User: How can a nanobody grip a site where acidic, basic and greasy side chains lie close together? The target is the type-3 EIIB domain of the lactose-specific PTS component EIICB from Lacticaseibacillus casei.

Target: EVDVLVLCAGGGTSGILANALNKLSKERGLKLSAAARAYGQDMDLIKDMNMVILAPQMESMKGNLKKITDKYGVKLVTTTGRQYIELTNNGDMALDFVESNL

Starting nanobody: QLQLQESGPGLVKPSETLSLTCTVSGGSIRSSGIYWGWIRQPPGKGLEWIGHIYYTGSANYEPSLENRVTISVDTSKNQFSLKLSSVTAADTAVYYCARRPFLRGIDHRGQGTLVTVSS

Predicted structure:
């Protein structure tokens, strides 16, 4: 089971990415679940994740997040703006991104 | 019991299309959570991922090859295929087809077939 959290600044694109991952995971019988949160929202959830994907707008918070993710053994993965847009538009690429960064 | 076997021409001329087929036996290509992939090993180099396909037809490719590669699946024949267009000598490699369960890496691979690109 792989649990993924997408953290964003508050826009809707993290929900789109999480939904795309969940849709394909359900359709293909994959052991992967994704959730989306704005930074500061329900941050205790991080301890239960395998991976946090950080939206590019949140780069400035990387250092603070790395302290938390390192504490709980959670993989922190950052994205570029072009990369993040591509992932939200292509669920197959999003699945490959998750697998390759674990 | 599960076996993957590559087939296709071993010699391809520059600018032409490399075409390979993988025949799956002892199991079904219509398998939930399983990706069917192509990898290659150029002489003296490591393994390179080309791409993979889910049996429903959804494929992803190595970005540097994306404009030249097509992977297809034929579930009725229990086969999947690779086409790589506009080949050059750099495409000379041993090509392998592979079964790749999501998150588990390759668990079965063909024996490989050498494709040489030469004029």
């Amino acid at each position: 089971e792989v649990d993924v959290l997408v953290l964003c600044a508050g826009g809707g694109t993290s929900g789109i990415l999480a939904n795309a991952l969940n849709k394909l995971s359900k359709e293909r019988g994959l052991k992967l679940s994704a959730a989306a949160r704005a930074y500061g929202q329900d941050m205790d959830l991080i301890k239960d994740m395998n991976m946090v994907i950080l939206a590019p707008q949140m780069e400035s918070m990387k250092g603070n997040l790395k302290k938390i993710t390192d504490k709980y053994g959670v993989k922190l993965v950052t994205t570029t703006g072009r990369q993040y847009i591509e992932l939200t538009n292509n669920g197959d690429m999003a699945l490959d991104f998750v697998e390759s960064n674990l | 019991q599960l076996q993957l076997q590559e087939s296709g021409p071993g010699l391809v001329k520059p600018s032409e299309t490399l075409s390979l087929t993988c025949t799956v036996s002892g199991g079904s290509i219509r398998s939930s959570g399983i990706y069917w992939g192509w990898i290659r090993q150029p002489p003296g180099k490591g393994l390179e991922w080309i791409g993979h396909i889910y049996y429903t037809g959804s494929a992803n490719y190595e970005p540097s090859l994306e404009n030249r590669v097509t992977i297809s699946v034929d579930t009725s024949k229990n086969q999947f295929s690779l086409k790589l267009s506009s080949v050059t000598a750099a495409d000379t490699a041993v090509y392998y087809c592979a079964r790749r369960p999501f998150l588990r890496g390759i668990d079965h691979r063909g024996q490989g077939t050498l494709v040489t690109v030469s004029s």

Model: It has to cover nonpolar surface while giving charged groups partners. Initially, CDR1 and CDR2 hydrogen-bond to target R28, CDR2 also meets target D92 and D96, and CDR3 lies against target E99 and nearby hydrophobic residues. Numbering runs sequentially along each chain, without an antibody scheme. All structures and effects here come from computed models of the interface, not measurements.

User: What happens with binder edits I34->Y and N60->R?

Model: I34 in CDR1 has no stable target contact. N60 in CDR2 rests against target D92, M93 and D96, hydrogen-bonding to D96 and the D92 backbone. The pair ranks far worse, and no reliable complex emerges. Either edit could be responsible, and the starting design remains the baseline.

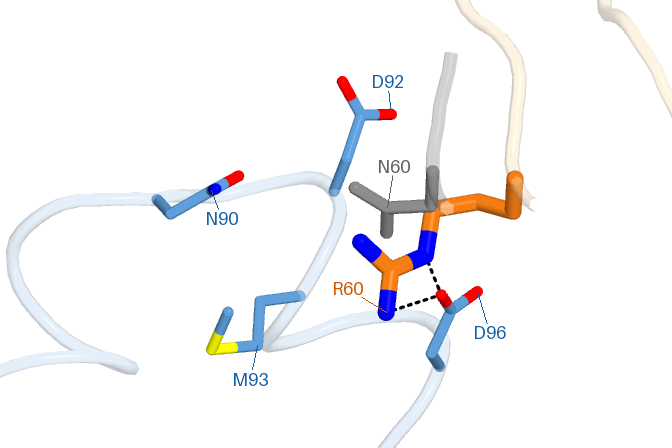
N60->R beside target D92, M93 and D96, with the old side chain gray, the new one orange and target residues blue. In every panel, a dashed line is a polar contact in that particular model; the text goes by what most predictions agree on, which may be fewer bonds.

User: And L103->R?

Model: L103 in CDR3 contacts target V2 and E99, and its backbone hydrogen-bonds to E99. Computed binding goes down sharply, leaving the nanobody's placement uncertain. Despite the nearby acid, this spot probably needs nonpolar packing.

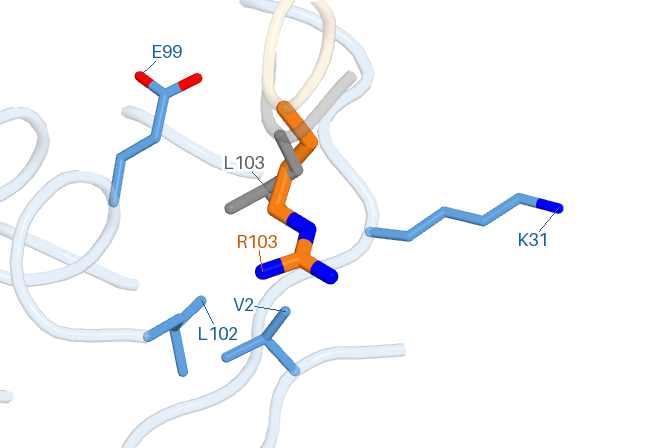
L103->R with target V2, K31, E99 and L102.

User: What about F102->L next door?

Model: F102 nestles against target L30, L32, L95 and E99. Predicted affinity decreases greatly, with no dependable binding geometry. Leucine is also hydrophobic, but may be too small to replace the ring's broad surface.

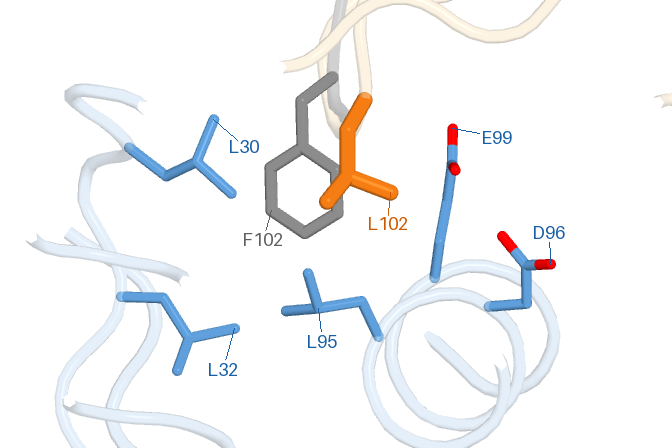
F102->L among target L30, L32, L95 and E99.

User: How do R30->S, I34->P and T56->S fare together?

Model: None of these CDR1 and CDR2 residues consistently touches the target. The design ranks far lower and has no convincing docked arrangement. Lost direct contacts cannot explain this; proline might distort CDR1, but its effect is not isolated.

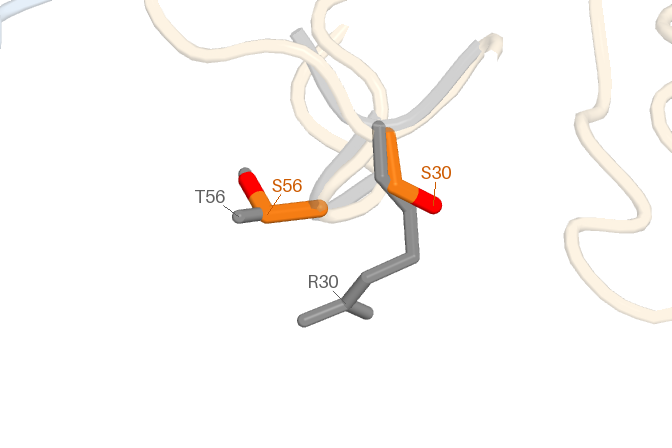
T56->S and R30->S, with the old binder laid onto the new pose.

User: And I34->V alone?

Model: This shortens a side chain without a lasting target partner. The ranking is essentially unchanged, and the baseline stays. Valine gains no steady contact, while binder R100 loses its salt bridge to target E99, suggesting that bridge is dispensable.

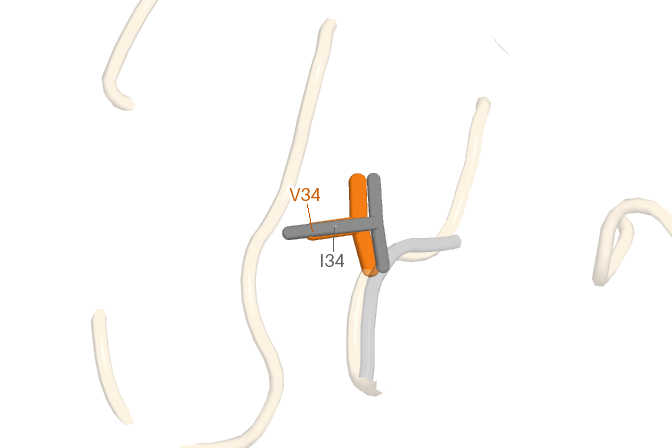
I34->V, with no target residue close enough to draw.

User: What if N60->R comes with R100->K?

Model: N60 touches target D92, M93 and D96, while R100 in CDR3 pairs with target E99. This ranks better, and both edits enter the baseline. K100 keeps the salt bridge. R60 retains the packing and trades asparagine's hydrogen bonds for a salt bridge to D96, plausibly a better match for this acidic patch. That also casts suspicion on I34->Y in the first round.

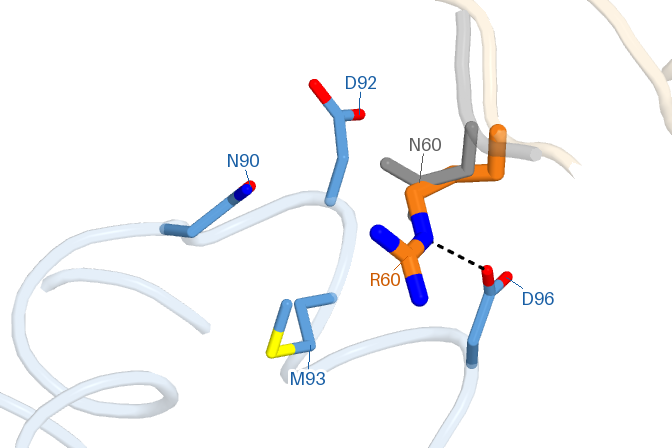
N60->R with target N90, D92, M93 and D96.

User: What do R30->K, T56->S and S58->P do?

Model: Of these, only S58 in CDR2 has a steady contact, a hydrogen bond to target R28. Predicted affinity increases, so all three carry forward. P58 gives up that bond and leans on target D92, while K30 and S56 remain unengaged. Proline may add packing or stiffen the loop, though the credit cannot be divided.

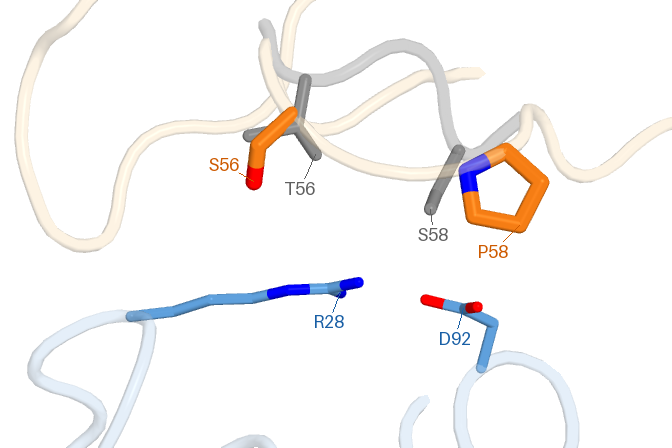
S58->P and T56->S with target R28 and D92.

User: How about S32->Y, G33->D and Y54->D?

Model: All three original residues hydrogen-bond to the backbone of target R28, and Y54 also lies against that residue. Computed binding goes down steeply, and the complex is poorly defined. Added bulk in CDR1 or loss of the CDR2 ring could outweigh any attraction between the aspartates and R28.

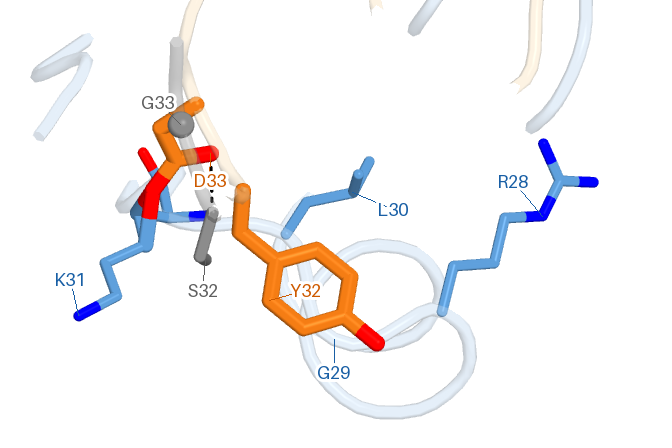
G33->D and S32->Y near target R28 to K31, with the old binder overlaid on the new pose.

User: And H52->R?

Model: H52 in CDR2 hydrogen-bonds to target D96. The edit ranks far worse, without a trustworthy pose. Arginine may be too long here, or may repel binder R60, which already pairs with D96.

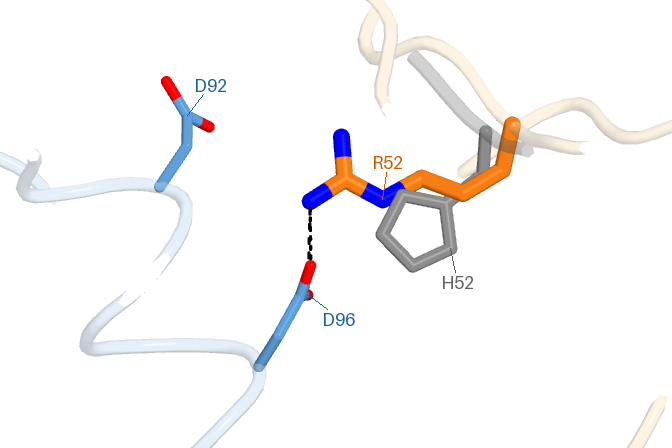
H52->R beside target D92 and D96.

User: What comes of S32->F with L103->F?

Model: S32 bonds to the target R28 backbone, and L103 sits against target V2 and E99. Predicted affinity decreases markedly, and the new contacts cannot be assigned. Either ring might crowd its site, though this round does not separate them.

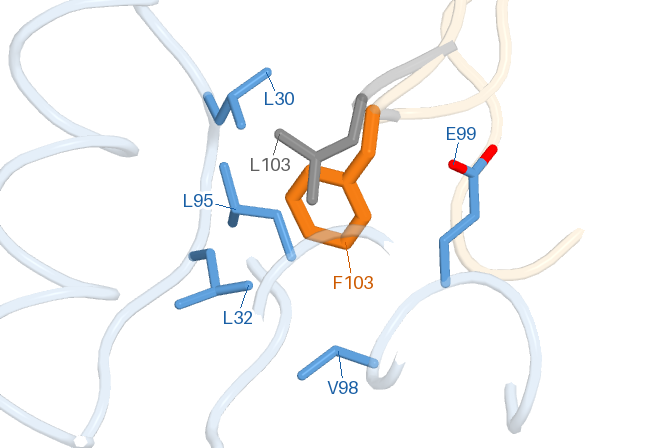
L103->F near target L30, L32, L95 and E99, with the old binder superimposed on the new pose.

User: And K30->R, K100->R and P101->R?

Model: K30 has no regular partner, K100 bridges to target E99, and P101 only grazes it. The combination ranks much lower. R100 keeps the bridge, R101 still just brushes E99, and R30 stays unengaged, so the contacts leave the drop unexplained. Losing proline might loosen CDR3.

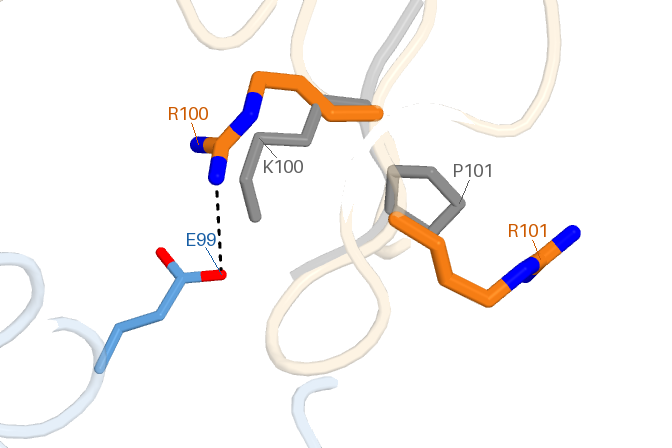
K100->R and P101->R beside target E99.

User: What does the reversal R60->N show?

Model: R60 covers target D92, M93 and D96, with a salt bridge to D96. Computed binding goes down a long way. Asparagine recovers its hydrogen bonds but lacks the bridge and the M93 contact. This single edit supports a role for arginine's charge and reach.

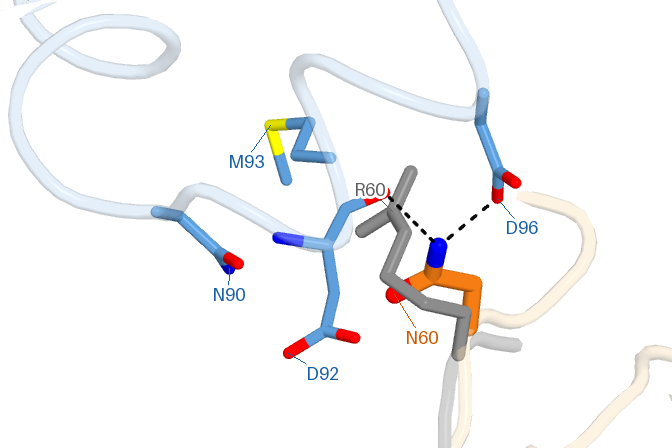
R60->N with target N90, D92, M93 and D96.

User: How does Y54->D do with P58->Y?

Model: Y54 holds target R28 through packing and a hydrogen bond, and P58 touches target D92. The pair ranks far lower, with no credible placement. Both designs containing Y54->D fare badly, hinting that the ring matters, but neither isolates it.

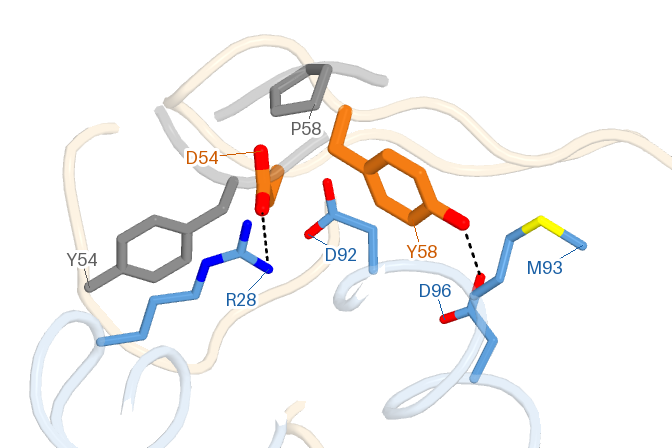
P58->Y and Y54->D with target R28, D92, M93 and D96.

User: What about R104->I?

Model: R104 in CDR3 makes only glancing contact with target E99. The design ranks slightly higher and becomes the baseline. Isoleucine touches E99 just as lightly, so the contacts offer no clear reason for the small gain.

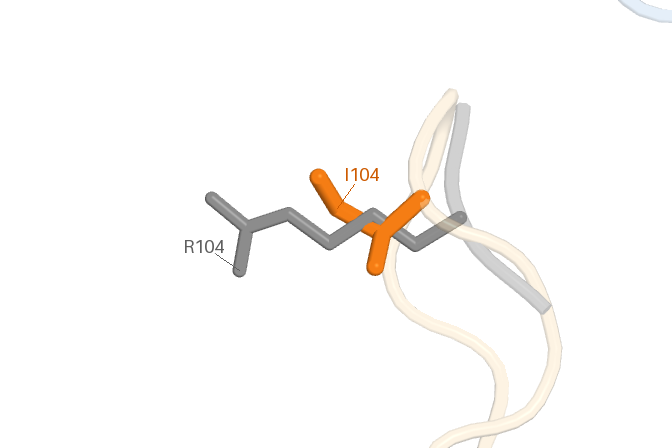
R104->I, with no target residue near enough to show.

User: And R60->N on this baseline?

Model: R60 still lies against target D92 and M93 and pairs with D96. Predicted affinity again decreases greatly. N60 hydrogen-bonds to D96 and the D92 backbone, but the bridge and M93 packing disappear, as does binder Y54's bond to target R28. Arginine may therefore help seat the rest of CDR2.

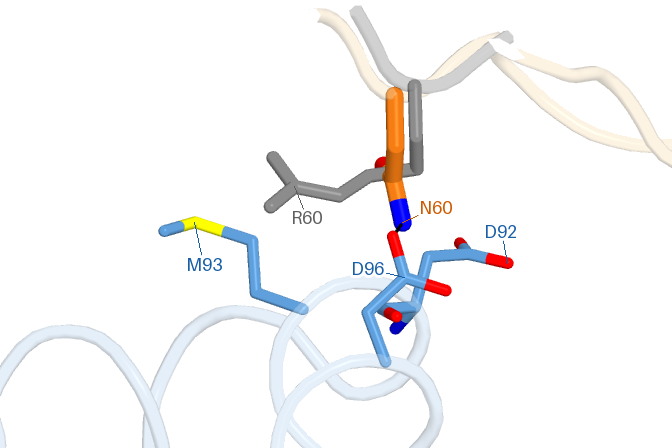
R60->N beside target D92, M93 and D96.

User: Which design ranks highest overall?

Model: The one carrying R30->K, T56->S, S58->P, N60->R, R100->K and R104->I. It ranks far better than the start, with a confidently predicted interface.

Its sequence: QLQLQESGPGLVKPSETLSLTCTVSGGSIKSSGIYWGWIRQPPGKGLEWIGHIYYSGPARYEPSLENRVTISVDTSKNQFSLKLSSVTAADTAVYYCARKPFLIGIDHRGQGTLVTVSS

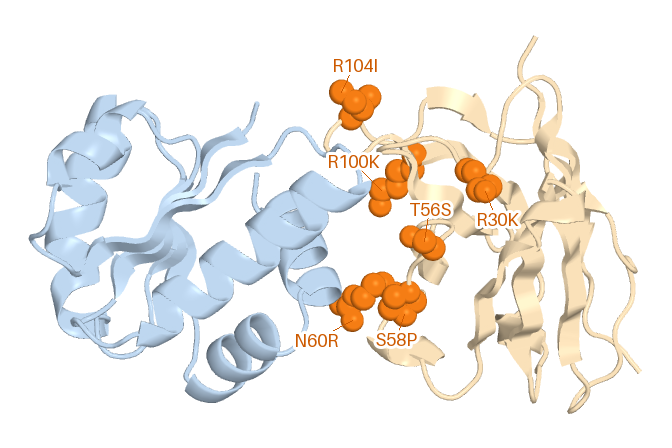
The final complex, with the target pale blue, the binder pale orange and changed side chains as orange spheres.

User: So what does this target want from a binder?

Model: The predictions favor arginine at binder position 60, reaching target M93 and pairing with D96, alongside histidine at 52. For the hydrophobic patch, they favor an aromatic ring at binder 102 and leucine at 103. Around target R28, they favor keeping the hydrogen bonds from binder S32, G33, Y35 and Y54, although Y35 is never edited and the others change only in groups. Proline at 58 fits against target D92, with its own contribution unresolved. The salt bridge from binder 100 to target E99 seems secondary and is not among the final design's contacts.

They disfavor shrinking F102, returning position 60 to asparagine, or placing arginine at 52 or 103 merely because an acid is near. Less certainly, they argue against bulk at 32 and 33, aspartate at 54, and tyrosine or proline at 34.